Mutating a minibinder against a DUF2240 family protein

The target, a DUF2240 family protein from Thermoplasmata, or possibly one domain of it: MGDGEIIEDAKRTIAFVFERSGKRGVSPSDFYLTLSMDLRWCSIEKAKRFLRYAMDKKLISNIEGKLYPNFPLDDIEIPFGFRPKIFDEIEVEEELKERIVHWISDSTGKSVDEIWREVENISAEKSLHIEVAALFYANKLGLDVGKYIDEVRNFLRSG

The starting 72-residue minibinder: MKKEQIESYELLEKILESKDPKNIQAIPVIDLKTGKPMYVFLYKTKDGYILIVLKEEFLDEEMKEFARKLFQ

Backbone model:
């Protein structure tokens, strides 16, 4: 499936959720639960990953805690019996560095932008790969980095 | 930097004298500025981890062998 087809499948998925809600803005919790519990198209974890994908591709904006589509929903045709292929056909798995940064954000409440800035500073100062610098930052904040040590080691060994 | 590396090595030596090697892990890395090998040692304590960055050039052969064994 090409990148353009993946984006169109994502747009249909988003349009389905927003049209089902009847609201212009949807909370992240409602977005996840619609995909995972109401529609049963994916797990809650895949729904969270899909939202991050959609925001990275600028298909959704988060404004003051509510999600808005960045494209006209009227232009999206949703066929009868639509079931998205994006949860089966594209890898929605985050890169290791993104997973660690999002874990820090979820654990501390710090913004992702602040965490990236601090991790990049440590990386530059200590001449470390981003994944290692993220462990340094998480440890400085009091988080238990033990669950990521083996994964980071294995990641750097294959690279 | 040399002074910091000596202090880091001495800290690692003190940790190893505790004779609790099960609480020490290492990640082999490359110094991104120079391309030379480094190690990140992680020592688990009750309060979290102590992380020690040591450039391979500051390690003697005994410590290099110890670091290599931690990857197995």
């Amino acid at each position: 499936m090409g990148d353009g087809e993946i984006i169109e499948d994502a747009k249909r998925t988003i349009a389905f959720v927003f049209e089902r809600s009847g609201k212009r803005g949807v909370s992240p919790s409602d977005f996840y639960l619609t995909l995972s519990m109401d529609l049963r198209w994916c797990s809650i974890e895949k729904a969270k990953r899909f939202l991050r994908y959609a925001m990275d591709k600028k298909l959704i904006s988060n404004i003051e805690g509510k999600l808005y589509p960045n494209f006209p929903l009227d232009d999206i045709e949703i066929p009868f019996g639509f079931r998205p292929k994006i949860f089966d056909e594209i890898e929605v798995e985050e890169e290791l560095k993104e997973r660690i940064v999002h874990w820090i954000s979820d654990s501390t409440g710090k913004s992702v932008d602040e965490i990236w800035r601090e991790v990049e500073n440590i990386s530059a100062e200590k001449s470390l790969h981003i994944e290692v610098a993220a462990l340094f930052y998480a440890n400085k904040l009091g988080l238990d980095v033990g669950k990521y040590i083996d994964e980071v080691r294995n990641f750097l060994r294959s690279g | 930097m040399k002074k910091e590396q000596i202090e880091s090595y001495e800290l690692l030596e003190k940790i190893l004298e505790s004779k609790d090697p099960k609480n020490i892990q290492a990640i082999p890395v490359i110094d991104l500025k120079t391309g030379k090998p480094m190690y990140v040692f992680l020592y688990k304590t009750k309060d979290g981890y102590i992380l020690i960055v040591l450039k391979e050039e500051f390690l003697d052969e005994e410590m290099k062998e110890f670091a290599r064994k931690l990857f197995q």

The site was largely helical, with a hydrophobic patch around Phe136 and Ile149, polar residues Asn139 and Arg153, and a loop from Ser127 to His129. The binder met it with three strands and a loop. Residues numbered above 120 belong to the target, and all others named here to the binder. Every structure, and every gain, loss or unchanged result, was computed rather than measured. Each round mutated the template, the best design up to that point.

1. The first round combined Q25R, V40F and G48A. Gln25 had rested on Ile149 and Val40 on Phe136, while Gly48 grazed Asn139. The predicted effect was strongly negative. The variant could not be placed reliably on the target, leaving no contacts to show which mutation was responsible.

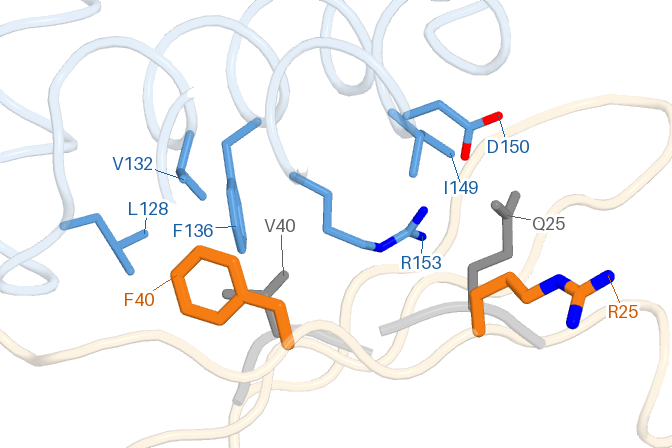
Q25R and V40F overlaid on the template near Phe136, Ile149 and Arg153, with old side chains gray, new ones orange and target residues blue. These views use one predicted model apiece and draw its polar contacts as dashes; the text goes by what most predictions agree on, which may be fewer bonds.

2. Q25F changed the same neighbor of Ile149, and L32S replaced a leucine that lay along Ser127, Leu128 and His129, hydrogen-bonding to Ser127 backbone to backbone. This design was predicted to bind far worse and had no dependable pose. Serine could in principle keep the backbone bond, so lost nonpolar packing is one plausible cause.

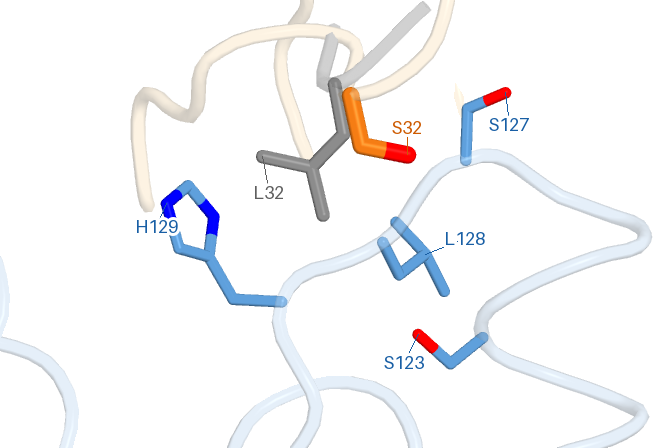
L32S beside target Ser127, Leu128 and His129.

3. Y49Q and L51M altered the third strand. Tyr49 had covered Val145, Gly146 and Ile149, with its backbone bonded to Asn139, and Leu51 had touched Phe136 and Asn139. Predicted binding was much worse, with no convincing complex. Glutamine may have been a poor substitute for the broad ring, though the methionine could also have contributed.

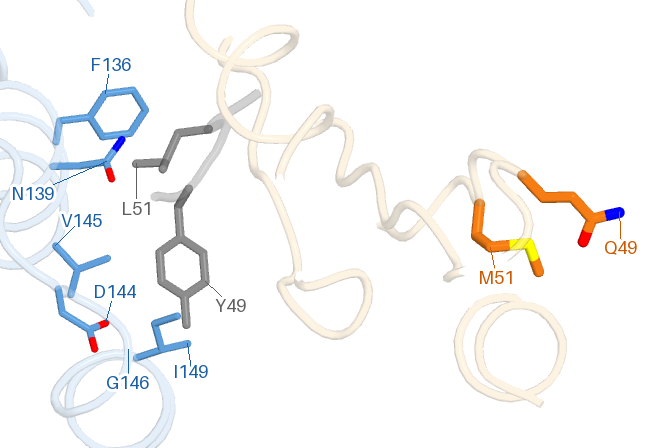
Y49Q and L51M overlaid on the template near target Phe136, Asn139 and Ile149.

4. Next came I27N, I30S and V53L. Ile27 had leaned on Ile149 and Arg153, Ile30 had brushed Ser127 and His129, and Val53 had met Phe136. The predicted effect was sharply negative, and the binder's position became uncertain. Replacing two isoleucines with polar residues may have weakened both the packing and the first strand itself.

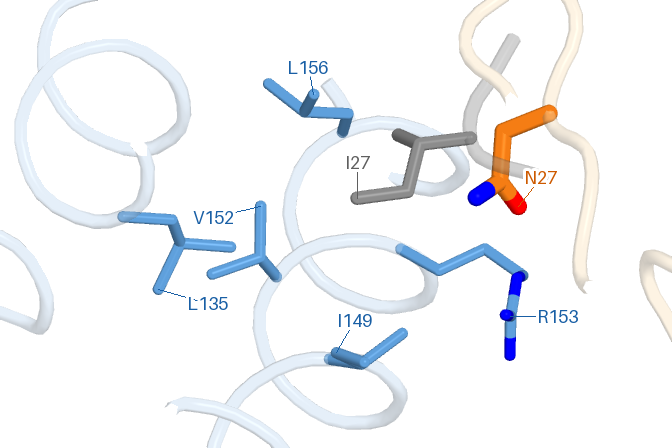
I27N overlaid on the template near target Ile149, Val152 and Arg153.

5. L32F put a ring where leucine had lined the Ser127 loop, and V53S put a hydroxyl where valine had met Phe136. The pair was predicted to bind far worse. No trustworthy arrangement emerged, so crowding at the loop and lost hydrophobic contact both remain conjectures.

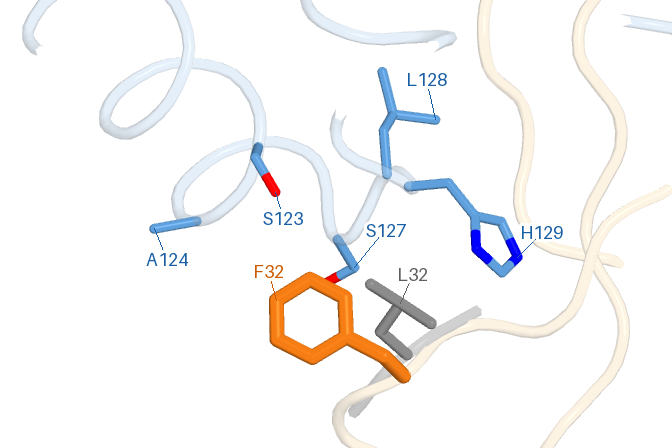
L32F beside target Ser127, Leu128 and His129.

6. V29T and I30T changed two lightly engaged residues: Val29 had skimmed Leu128, His129, Val132 and Leu156, and Ile30 had skimmed Ser127 and His129. The predicted effect was positive, and both mutations entered the template. Thr30 hydrogen-bonded to His129 through backbone and side chain, Thr29 stayed peripheral, and Asp31 lost its bond to Ser127. Threonine probably suited this spot by adding a hydroxyl while keeping the branched shape that strands favor.

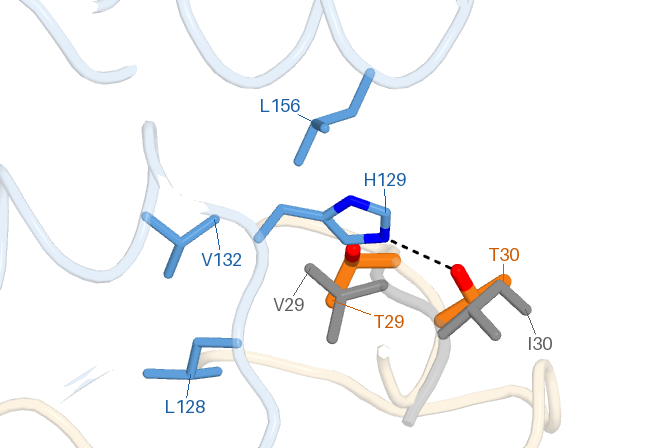
V29T and I30T near target Leu128, His129 and Leu156.

7. A26L, V40F and L42V came together. The Ala26 backbone had bonded to Arg153, Val40 had contacted Val132 and Phe136, and Leu42 had touched Ile149. Predicted binding was about the same, so the template stayed. Phe40 and Leu51 reached Leu135, and Val42 kept Ile149, but Gln25, Ile27 and Tyr49 lost it. Leu26 let go of Arg153 as Gln25 bonded to it. The gains and losses may have cancelled.

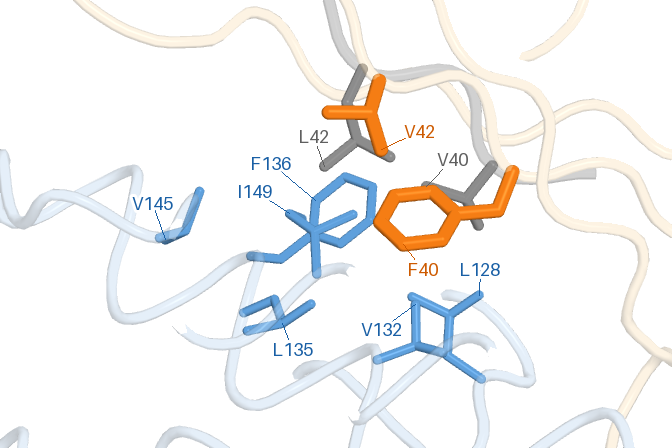
V40F and L42V near target Leu135, Phe136 and Ile149.

8. I27V shortened a side chain lying on Ile149 and Arg153, and P28E replaced a proline that also lay against Arg153. The predicted effect was strongly negative. Val27 only grazed Arg153 and Leu156, and Glu28 found no lasting partner despite its charge. The bonds from Ala26 to Arg153 and from the Thr30 side chain to His129 disappeared, as did Gln25's packing, suggesting that the whole strand had loosened.

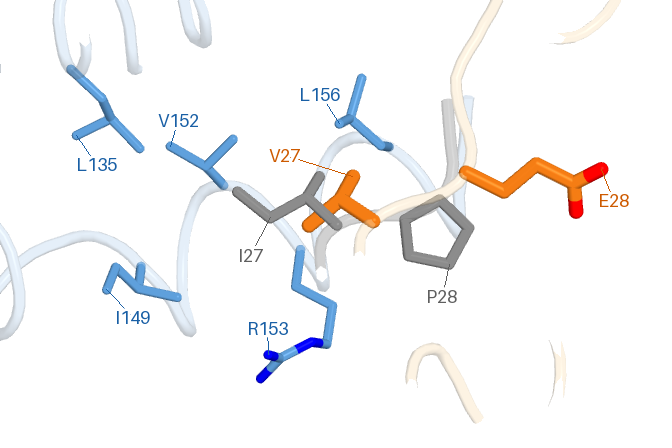
I27V and P28E near target Ile149, Arg153 and Leu156.

9. D31N removed a charge at the fringe of Ser127, and L51F enlarged the residue on Phe136 and Asn139. The predicted effect was neutral, and neither was kept. Asn31 remained marginal. Phe51 added Leu135, but Val40 and Val53 came off Phe136, perhaps offsetting that gain.

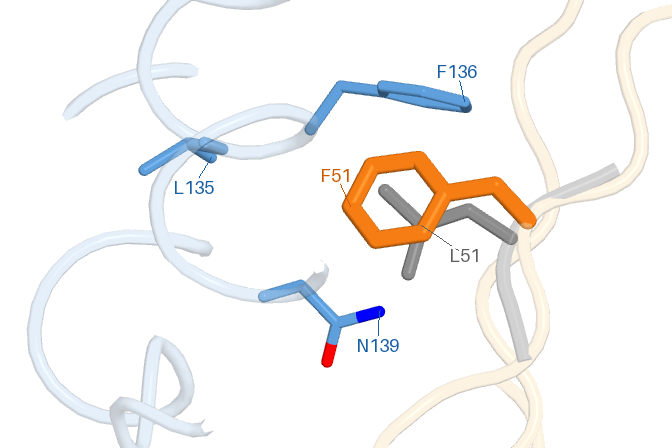
L51F beside target Leu135, Phe136 and Asn139.

10. I27Y and T30N changed the isoleucine on Ile149 and Arg153 and the threonine bonded to His129. The variant was predicted to bind much worse, with no well-defined placement. Tyrosine may have fitted poorly, or asparagine may have missed the geometry that His129 required.

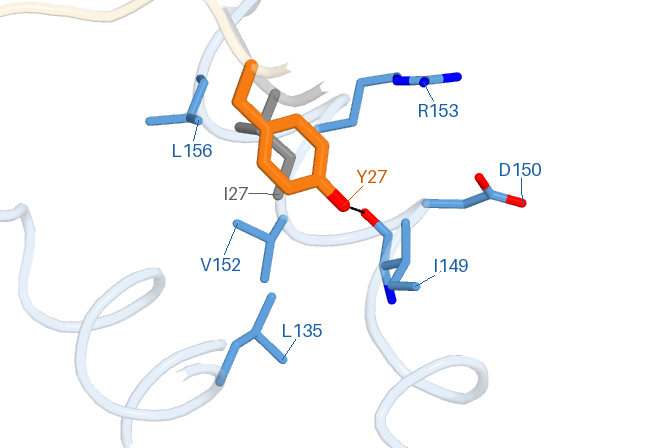
I27Y among target Ile149, Val152 and Arg153.

11. This round made T29D, L51A and V53L. Thr29 had lightly touched His129 and Leu156, Leu51 had sat on Phe136 and Asn139, and Val53 on Leu128 and Phe136. A large negative effect was predicted, and no credible complex formed. Less cover for Phe136 and a charge near nonpolar surface were both possible liabilities.

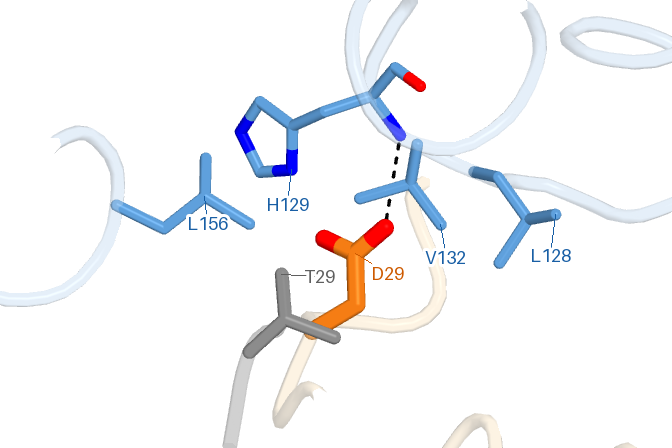
T29D near target His129, Val132 and Leu156.

12. Q25Y, M38F and Y49N followed. Gln25 had contacted Ile149, Met38 had skirted Lys126 through Leu128, and Tyr49 had spanned Val145, Gly146 and Ile149. Predicted binding was far worse, and the pose was unresolved. As in round 3, losing the Tyr49 ring was a reasonable suspect, though it was not tested alone.

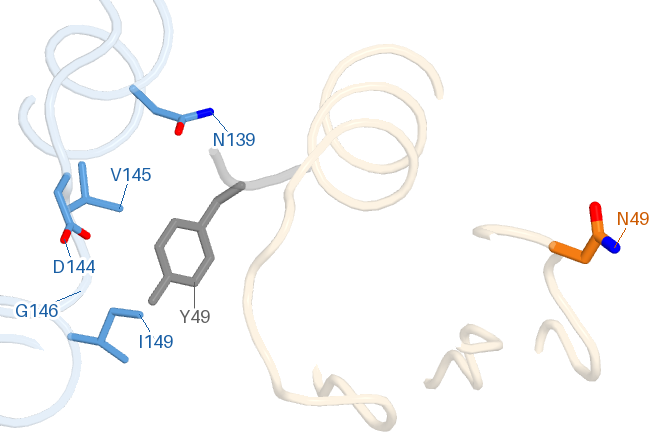
Y49N overlaid on the template near target Val145, Gly146 and Ile149.

13. A26V and V53I enlarged the alanine whose backbone held Arg153 and the valine on Leu128 and Phe136. The design was predicted to bind better and became the template. Val26 kept the backbone bond, Ile53 additionally reached Lys126, and Ile27 gained Val152, although Val40 left Phe136. Beta-branched residues may have filled space while supporting the strands, which leucine, tried earlier at both positions, does less well.

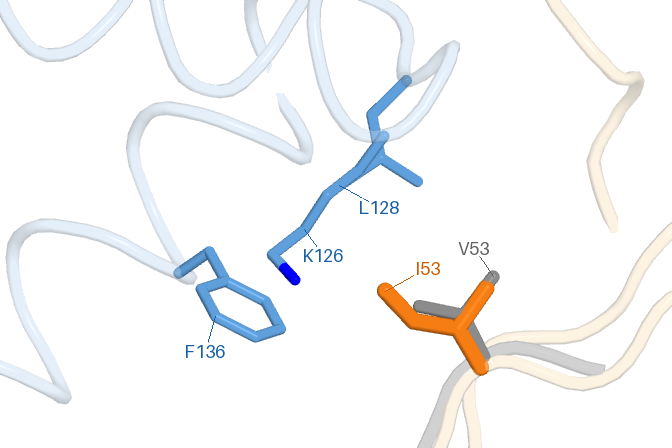
V53I beside target Lys126, Leu128 and Phe136.

14. L32S and Y49D changed the leucine along the Ser127 loop and the tyrosine over Val145, Gly146 and Ile149. The predicted effect was heavily negative, with no reliable binding mode. Small polar residues probably stripped packing from two separate parts of the interface.

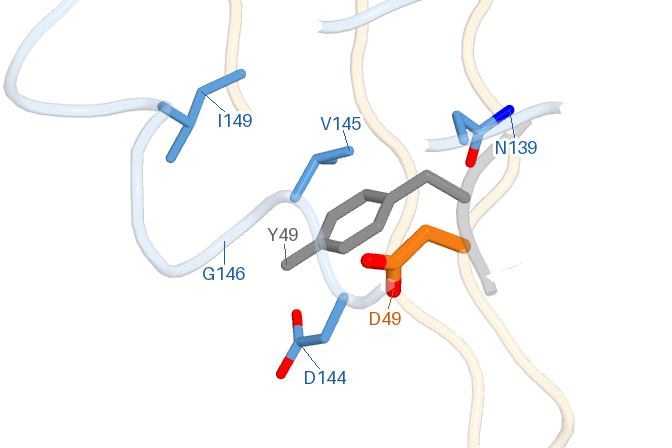
Y49D near target Asp144, Val145 and Ile149.

15. D31N, L32I and F58N were combined. Asp31 had only brushed Ser127, Leu32 had followed the Ser127 loop, and Phe58 had made no persistent target contact. The predicted effect was positive, so all three were carried forward. Ile32 preserved leucine's packing and backbone bond, and neither asparagine added a contact. Val40 regained Phe136, while Phe71 lost Arg153. These contacts do not readily explain the gain.

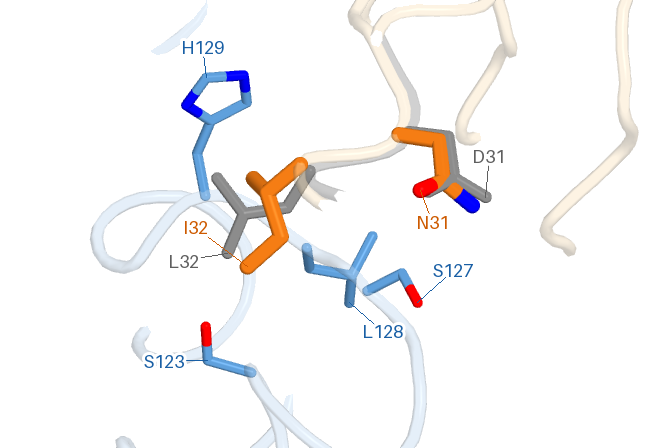
L32I and D31N beside target Ser127, Leu128 and His129.

16. L51F, at the leucine on Phe136 and Asn139, was paired with L70K, at a helical position with no stable target contact. This variant was predicted to bind better, and both were kept. Phe51 again added Leu135, Gln25 bonded to Arg153, and Val40 traded Phe136 for Val152. Ile27 lost Val152, Met38 lost Leu128, and Lys70 remained unengaged. Since L51F was part of a neutral pair in round 9, the gain may have depended on Lys70 or the altered template.

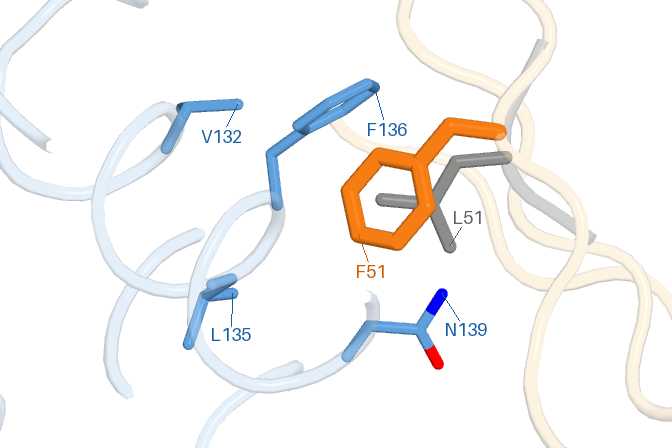
L51F among target Val132, Leu135, Phe136 and Asn139.

The best design came from round 16 and was predicted to bind far better than the start, with a confidently modelled interface. It carried A26V, V29T, I30T, D31N, L32I, L51F, V53I, F58N and L70K.

Its sequence: MKKEQIESYELLEKILESKDPKNIQVIPTTNIKTGKPMYVFLYKTKDGYIFIILKEENLDEEMKEFARKKFQ

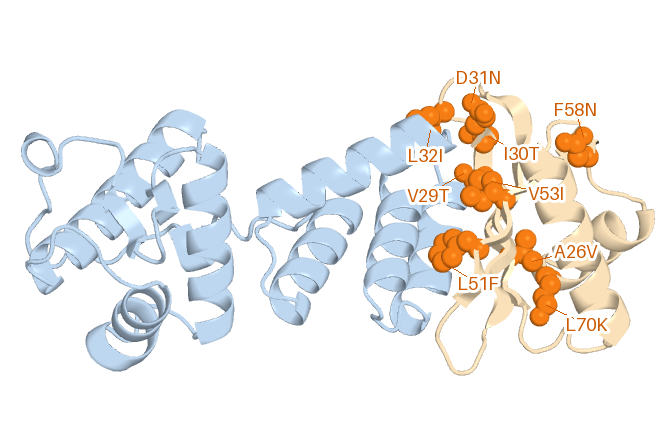
The whole final complex, with the target pale blue, the binder pale orange and side chains that differ from the start as orange spheres.

Against this target, the predictions favored hydrophobic packing bordered by hydrogen bonds. On the first strand, that meant Ile27 and Pro28 against Arg153, bonds to that arginine from Gln25 and the backbone of a compact residue at 26, and a threonine at 30 for His129. The Ser127 loop was best matched by leucine or isoleucine at 32. On the third strand, the preferred residues were tyrosine at 49 over Val145, Gly146 and Ile149, leucine or phenylalanine at 51 on Phe136, and a beta-branched hydrophobic residue at 53 near Leu128.

The predictions argued against small polar residues at 32 or 49, and against replacing Gln25 or Ile27. Because every round combined mutations, each of these preferences is an inference from groups of changes.